Client: The target is an archaeal putative ribosomal RNA large subunit methyltransferase H, or possibly one domain of it: MIRVVCVGRLKSEFALLQEEYLKRIRGLGKIEVIEVKQDKDILNHIKRGSTYVCDERGKELTSQEFSNLLKEDVNFVIGGPEGFSMDIPGERISFSKMTFSHQLFRIMLLEQIYRGLCILHNHPYPK

The starting binder is a nanobody of 113 residues: QVQLQESGGGLVQPGGSLRLSCAASGTILSEVAAGWYRQAPGKERELVASIEPVGYTYYAESVEGRFTISRDNVKNTLYLQMNSLKPEDTAMYYCRDFKNKSWGQGTQVTVSS

Computed backbone of the complex, before any changes:
């Protein structure tokens, strides 16, 4: 079970992209995206499994390393535009040292989840 | 419990055609990535074709242009249309539900020169 806990809602154009990636991911595994209004509500939605907090200063992962995180129950946490107002438990991970908007970053995370599941299933990654 | 039942295999001459079917129960094929594998004697199973819920398809290079994967969502059935068959296509063909990691029992395709 993959759980993504996010602060805030997506704009309509990003929401369409999210639905496309969720359909692809759900063809290969189980995923839930949970939107909270405030970062203090994140802890209410972290369940079983390892927790990874998306942070540009975190450990940069390759696609292969990221795919290994998906082998068991996992929680991914994405903060809002102003970051976190409290300490969220979990290992910090990064896709890049560059800063991205939280809306675009959610789409990037979902794409990486889909790619990681393709790796685990030996399913070709479509272009 | 997922059950996959292949049918439509048989003996065919080179250049001929066959259509394989995979009837599914306990899973909804329109909601999973599904595909066809084949295994010739002494070889590993290889992916032949797959289809995703969003309709994207993949074909192995050796069958591209000759084989077509499709899905009937009403009958919950996966198909493989095989045209221009070659002796190298001789194998046991298996239906695969990637999400549930389920296999069918297979259907034999034999292309005899």
């Amino acid at each position: 079970m993959i759980r993504v806990v996010c602060v805030g809602r997506l704009k309509s154009e990003f929401a369409l992209l999210q639905e496309e990636y969720l359909k692809r991911i759900r063809g290969l595994g189980k995923i839930e995206v949970i939107e909270v209004k405030q970062d203090k509500d994140i802890l209410n939605h972290i369940k079983r499994g390892s927790t990874y907090v998306c942070d540009e200063r975190g450990k940069e992962l390759t696609s292969q390393e990221f795919s290994n995180l998906l082998k068991e129950d996992v929680n991914f946490v994405i903060g809002g535009p102003e970051g976190f107002s409290m300490d969220i438990p979990g290992e910090r991970i990064s896709f890049s040292k560059m800063t991205f908007s939280h809306q675009l970053f959610r789409i990037m995370l979902l794409e990486q989840i889909y790619r990681g599941l393709c790796i685990l299933h030996n399913h070709p990654y479509p272009k | 419990q997922v059950q996959l039942q292949e049918s439509g295999g048989g003996l065919v001459q080179p250049g001929g055609s066959l259509r394989l079917s995979c009837a599914a129960s306990g899973t909804i094929l329109s909601e999973v990535a599904a595909g066809w594998y084949r295994q010739a004697p002494g070889k590993e199973r290889e992916l032949v074709a797959s289809i995703e819920p969003v309709g994207y398809t993949y074909y192995a290079e050796s069958v591209e242009g000759r084989f077509t994967i499709s899905r009937d969502n009403v009958k919950n059935t996966l198909y493989l249309q095989m045209n221009s068959l070659k002796p190298e296509d001789t194998a046991m063909y298996y239906c695969r539900d990637f999400k549930n990691k389920s296999w069918g029992q297979g259907t034999q395709v034999t292309v005899s020169s």

Where do they meet?

Consultant: On the target, the site combines a helical stretch from E20 to L28, the helix bearing Y114 and H121, and loop residues including G29, H123 and P124. The nanobody approaches with all three CDR loops and framework residue L47. Numbering is sequential along each chain, not an antibody scheme. Every structure and binding effect here is computed, not measured. Each round is compared with the reference, the best design so far.

Client: Is F98Y, in CDR3, likely to make the binder stickier toward the target?

Consultant: Yes, likely stickier. The binder's F98 rests against target H123 and hydrogen-bonds to H121 through its backbone. Tyrosine keeps both interactions and also lies against L28 and H121. That broader fit may outweigh the loss of a hydrogen bond between binder Y56 and target R24. F98Y enters the reference.

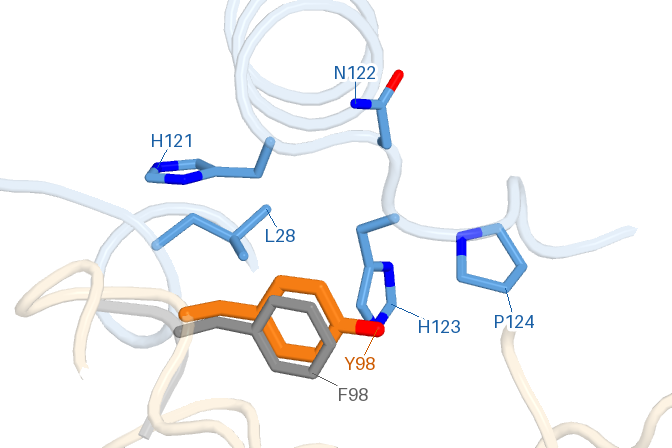
F98Y near target L28, H121 and H123, with the old side chain gray, the new one orange and target residues blue. Only one of the repeated predictions is pictured each time, with dashes for its possible hydrogen bonds; only those that persist from model to model count as bonds in the text.

Client: I'm tempted to drop E52D, in CDR2, from the panel. Would that mean missing a better binder?

Consultant: Yes, keep it; it is predicted to bind better. The contacts don't readily explain why. Glutamate hydrogen-bonds to target Y114 and leans on H123, whereas the shorter aspartate only grazes R24, Y114 and P126. Perhaps it lets its neighbors settle: binder P53 now meets target K23 and binder Y56 meets P126, though Y98 eases away from H121. E52D is carried forward.

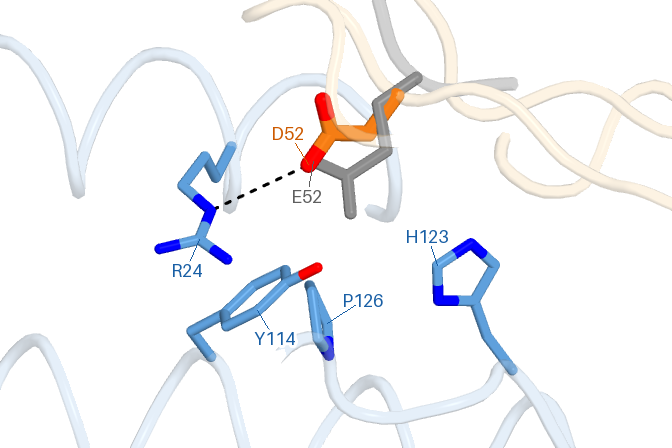
E52D with target R24, Y114, H123 and P126.

Client: If we make A33F+V54A, in CDR1 and CDR2, do we lose affinity?

Consultant: No, the prediction is that we gain it. Position 33 keeps its backbone hydrogen bond to target G27 and its contact with L28, while the new ring also reaches Y114, H123 and P126. Alanine at 54 gives up target K23 but stays against R24. Binder D52 gains a hydrogen bond to Y114, and binder L47 shifts from P124 to H123. Filling space with the ring is a plausible benefit, but this round can't separate the edits. Both join the reference.

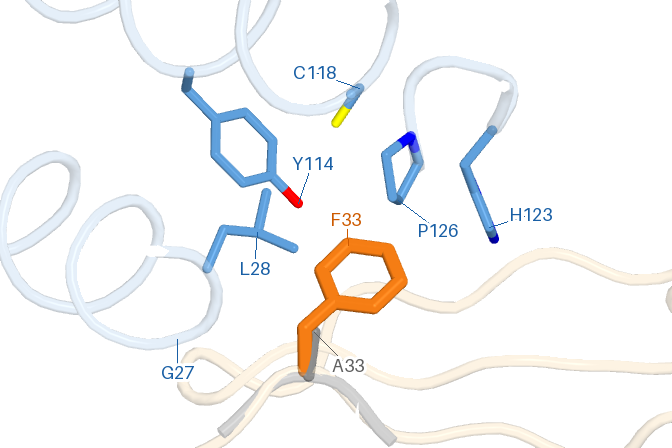
A33F among target G27, L28, Y114, H123 and P126.

Client: Is P53A likely to make it stickier?

Consultant: No, likely unchanged. This CDR2 proline sits against target K23 and G27, and alanine retains only K23. Binder K99 also loosens against R26. Apparently neither those contacts nor proline's rigidity is essential, and the reference keeps P53.

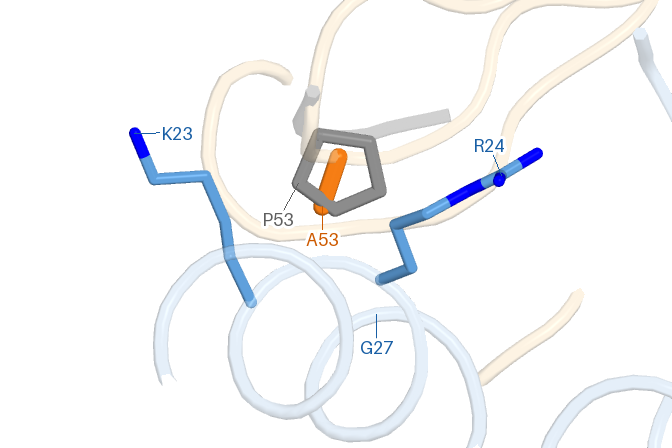
P53A beside target K23, R24 and G27.

Client: Would skipping F33I+K99H mean missing a better binder?

Consultant: No, skip it; predicted binding declines sharply. No reliable bound arrangement emerges, so I can't describe new contacts. In the reference, F33 nestles between the target's helices and loop, while K99 in CDR3 hydrogen-bonds to the backbone of target R26. Isoleucine branches close to the backbone and histidine lacks lysine's reach, so either could be responsible.

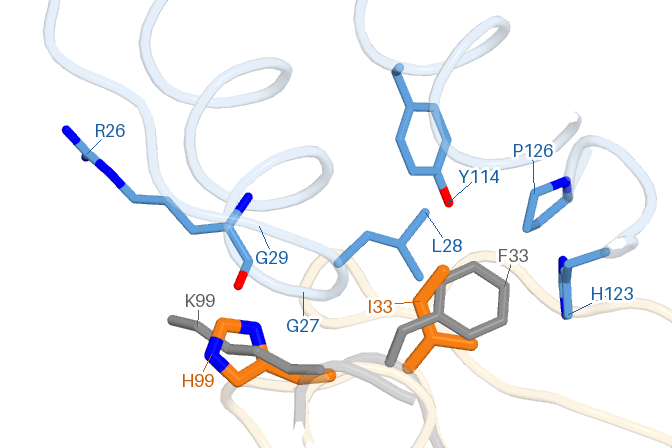
F33I+K99H with target R26, G27, L28, Y114 and H123.

Client: If we make Y98T, do we lose affinity?

Consultant: Yes, computed affinity falls a long way. Tyrosine covers target L28, H121 and H123, but threonine merely brushes G27 and L28. A new backbone hydrogen bond between binder T57 and target K127 doesn't compensate. Threonine is probably too small and polar for this patch, so Y98 stays.

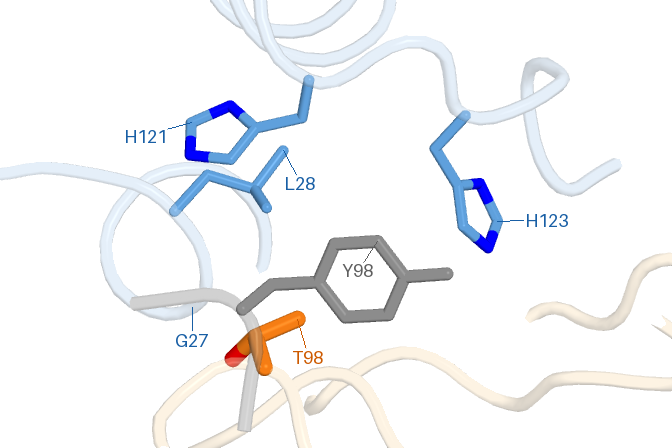
Y98T near target G27, L28, H121 and H123.

Client: Should Y56D+K99Q make the binder stickier?

Consultant: No, likely far less sticky. Y56, in CDR2, hydrogen-bonds to target E20 and spreads across R24, P126 and K127. Aspartate trades all that for a salt bridge with R24. Glutamine at 99 preserves the hydrogen bond to R26 and the contacts with G27 and L28, but has no positive charge. The contacts change more at 56, though this pair alone can't apportion the loss. Neither edit is kept.

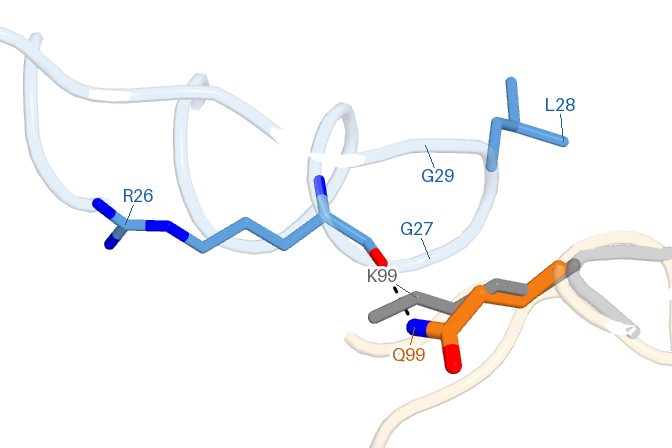
K99Q alongside target R26, G27, L28 and G29.

Client: I'm tempted to drop P53I. Would I miss a better binder?

Consultant: No, drop it; modelled binding declines steeply. Isoleucine touches the same target residues as proline, K23 and G27. Binder K99 loosens against R26, but that also happens with alanine, so the contacts don't account for the result. My inference is that a bulky, branched side chain fits poorly so close to the target helix.

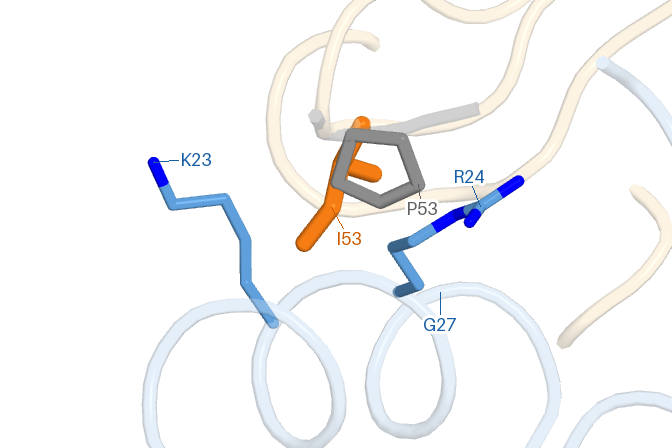
P53I next to target K23, R24 and G27.

Client: Does Y58F cost us affinity?

Consultant: No, affinity is predicted to hold. With or without its hydroxyl, this CDR2 ring lies against target H123 and P124. The ring therefore seems to supply the contact. With nothing gained, the reference retains Y58.

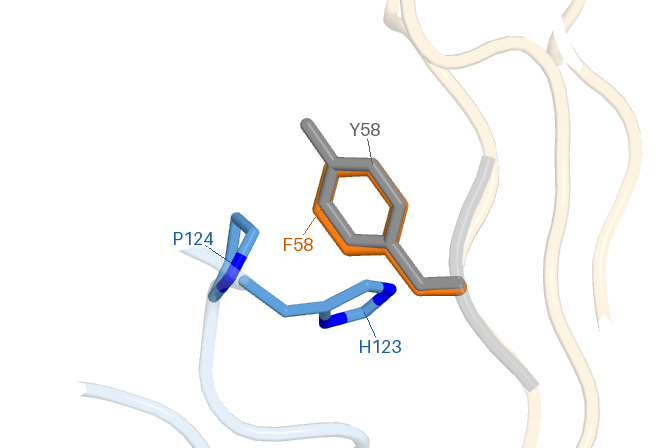
Y58F against target H123 and P124.

Client: Is Y56M likely to make it stickier?

Consultant: No, likely less sticky. Methionine holds on to target K127 but loses tyrosine's contacts with E20, R24 and P126, including the hydrogen bond. A flexible chain seems a poor substitute for a flat ring spanning the target's helix and tail. Y56 remains.

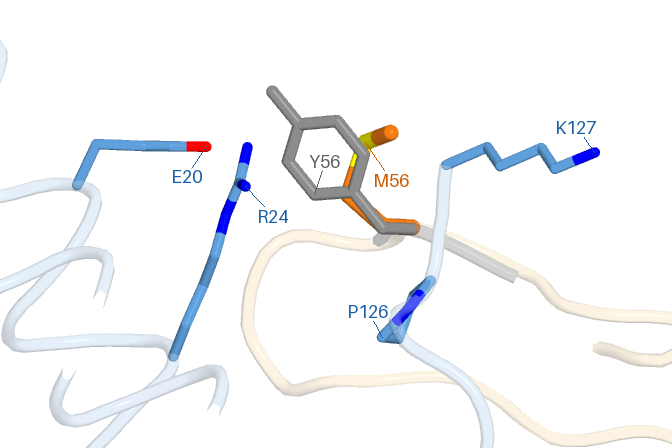
Y56M with target E20, R24, P126 and K127.

Client: Would leaving out Y56E mean missing a better binder?

Consultant: No, leave it out; binding is expected to decline greatly. An acid might seem suited to target R24 and K127, yet glutamate makes only glancing contact with R24. The ring's broad coverage disappears, and target E20 may repel the added negative charge.

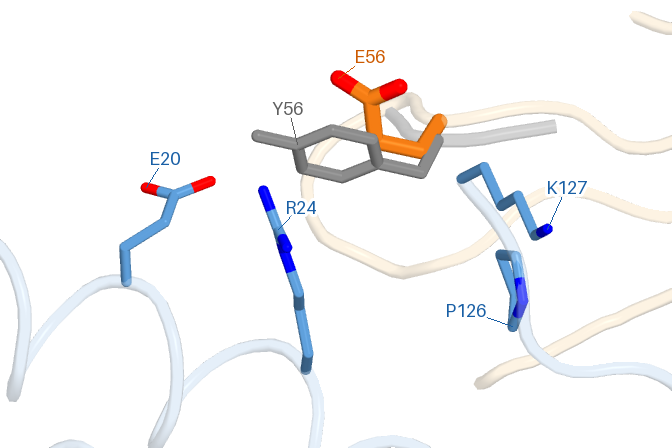
Y56E amid target E20, R24, P126 and K127.

Client: If we make K99R, do we lose affinity?

Consultant: No, computed affinity is kept. Like lysine, arginine hydrogen-bonds to the backbone of target R26 and runs along G27 and L28, though it sits less closely against R26. Either long, basic side chain appears to serve, and K99 stays in the reference.

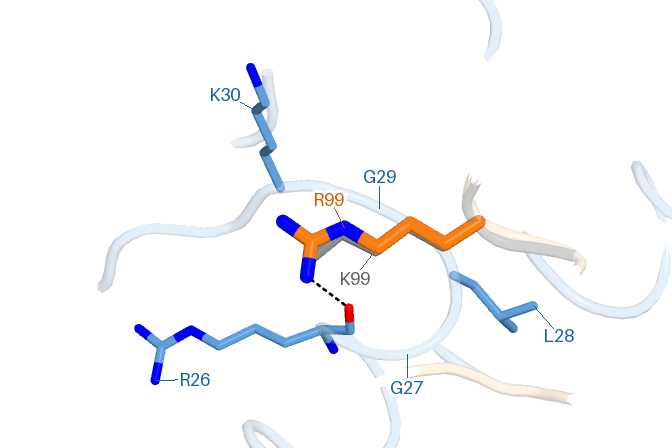
K99R along target R26, G27, L28 and G29.

Client: Is Y56D on its own likely to make the binder stickier?

Consultant: No, likely less sticky. Aspartate again forms a salt bridge with target R24, which apparently can't replace tyrosine's reach to E20, P126 and K127. That bridge may explain why it fares less badly than glutamate. The decline is also milder than for Y56D+K99Q, suggesting that K99Q adds a cost in that pairing. The reference stands.

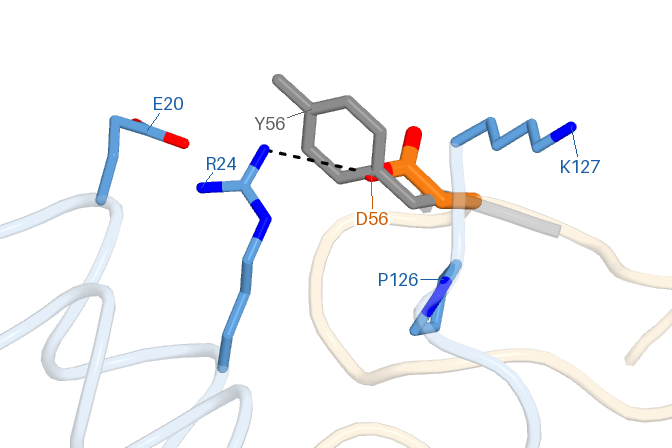
Y56D facing target E20, R24, P126 and K127.

Client: I'm inclined to drop S50R+D52L, both in CDR2. Would I miss a better binder?

Consultant: No, drop it; predicted binding is far weaker, and the binder can't be placed with any certainty. In the reference, S50 hydrogen-bonds to target H123, while D52 forms a salt bridge with R24 and a hydrogen bond with Y114. Leucine can make neither of aspartate's bonds, and arginine may be too large for serine's place. I can't say which matters more.

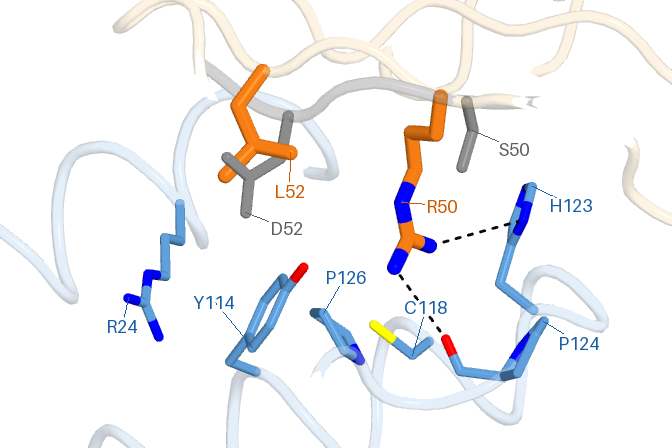
S50R+D52L near target R24, Y114, H123 and P124.

Client: With Y56F+Y98L, do we lose affinity?

Consultant: No, modelled affinity is about the same. Phenylalanine at 56 gives up the hydrogen bond to target E20 and the contact with P126, but still covers E20, R24 and K127. Leucine at 98 stays against L28 and H123, with a backbone hydrogen bond to H121. This suggests that nonpolar bulk matters more than either hydroxyl, although the edits could offset each other. The reference keeps both tyrosines.

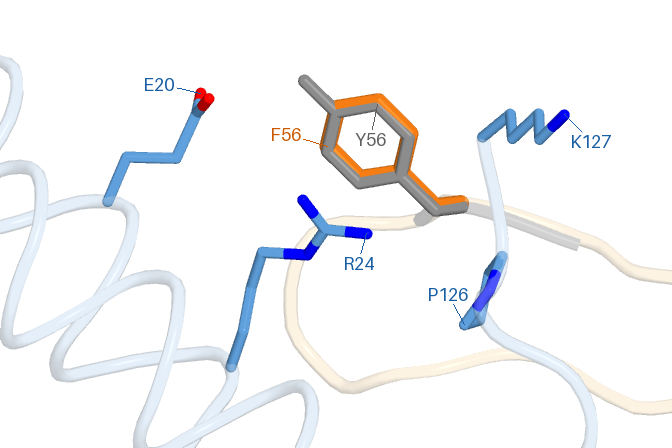
Y56F with target E20, R24, P126 and K127.

Client: Is S50F likely to make it stickier?

Consultant: No, likely much less sticky, and no dependable bound structure is predicted. Serine tucks against target H123 and hydrogen-bonds to it. Phenylalanine can't form that bond and probably crowds the target loop. Since S50R+D52L also fares poorly, space at 50 looks tight. S50 stays.

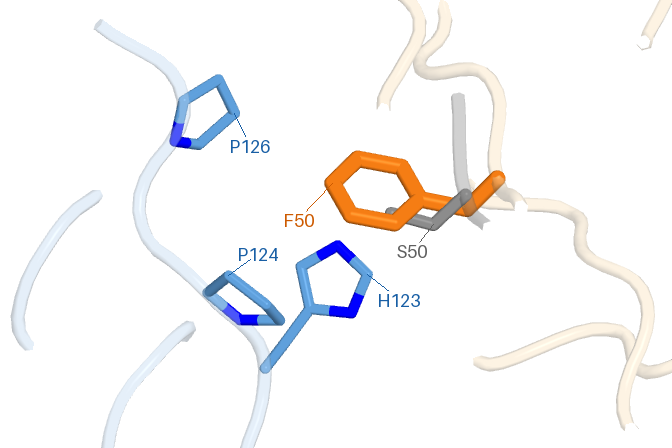
S50F beside target H123, P124 and P126.

Client: Would dropping F33L mean missing a better binder?

Consultant: No, it is predicted to bind about the same. Leucine keeps the backbone hydrogen bond to target G27 and the contacts with L28 and H123, but no longer reaches Y114 or P126. Other shifts may compensate: binder L47 meets target P124 and T57 bonds to the backbone of K127, though binder Y58 and K99 each loosen. A ring seems optional here, but F33 remains in the reference.

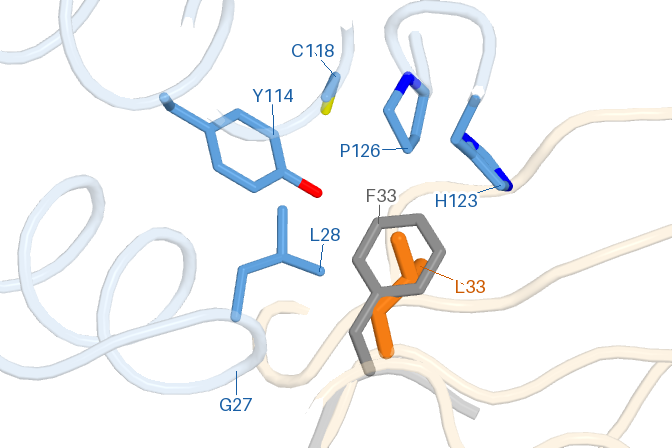
F33L among target G27, L28, Y114, H123 and P126.

Client: If we make Y98I, does affinity fall?

Consultant: No, it is expected to hold. Isoleucine touches target H121 but leaves L28 and H123, while binder K99 shifts its contact from R26 toward G29. The contacts alone don't explain this tolerance. Isoleucine is branched like threonine but larger and nonpolar, so hydrophobic bulk may be the difference. The reference is unchanged.

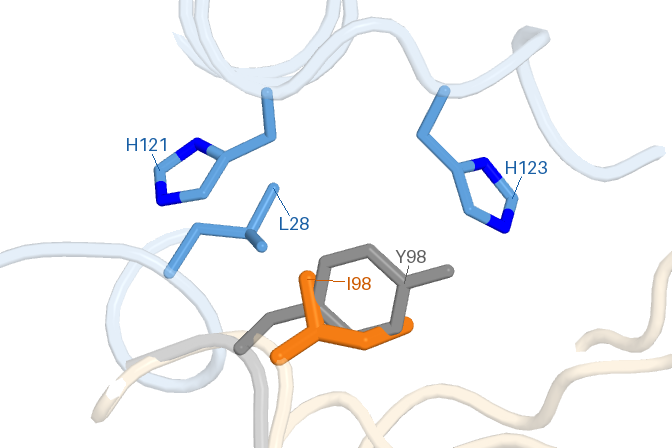
Y98I near target L28, H121 and H123.

Client: Which design comes out best overall?

Consultant: The one carrying A33F+E52D+V54A+F98Y. It is predicted to bind far better than the start, with a confidently modelled interface. Its sequence is: QVQLQESGGGLVQPGGSLRLSCAASGTILSEVFAGWYRQAPGKERELVASIDPAGYTYYAESVEGRFTISRDNVKNTLYLQMNSLKPEDTAMYYCRDYKNKSWGQGTQVTVSS

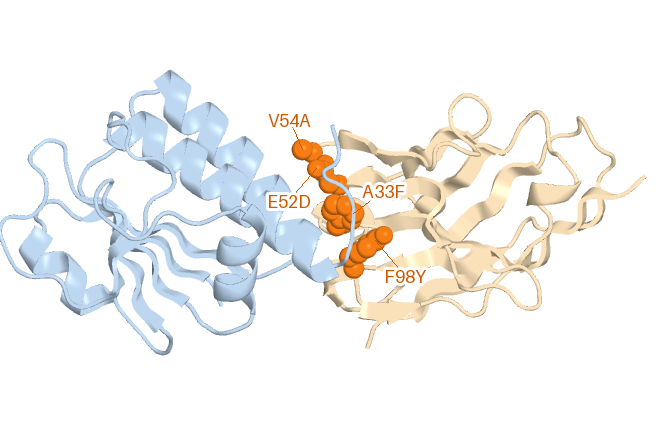
The whole final complex, with the target pale blue, the binder pale orange and side chains that differ from the start as orange spheres.

Client: So what does this target want from a binder?

Consultant: The predictions favor sizeable, largely hydrophobic side chains around target L28 and H123. That means phenylalanine or leucine at binder position 33, whose backbone bonds to G27. At 98 it means tyrosine, with isoleucine comparable and leucine tolerated alongside Y56F. They also favor an aromatic ring at 56, across target E20, R24 and K127, and accept tyrosine or phenylalanine at 58, against H123 and P124.

Between these, the favored residues are compact: serine at 50 for target H123, aspartate at 52 for R24 and Y114, and proline or alanine at 53. Alanine at 54 is supported only together with A33F. At 99, lysine or arginine reaches the backbone of target R26.

The predictions argue against bulk at 50 or 53, acids or methionine at 56, and threonine at 98. They also disfavor F33I+K99H, S50R+D52L and Y56D+K99Q as pairs.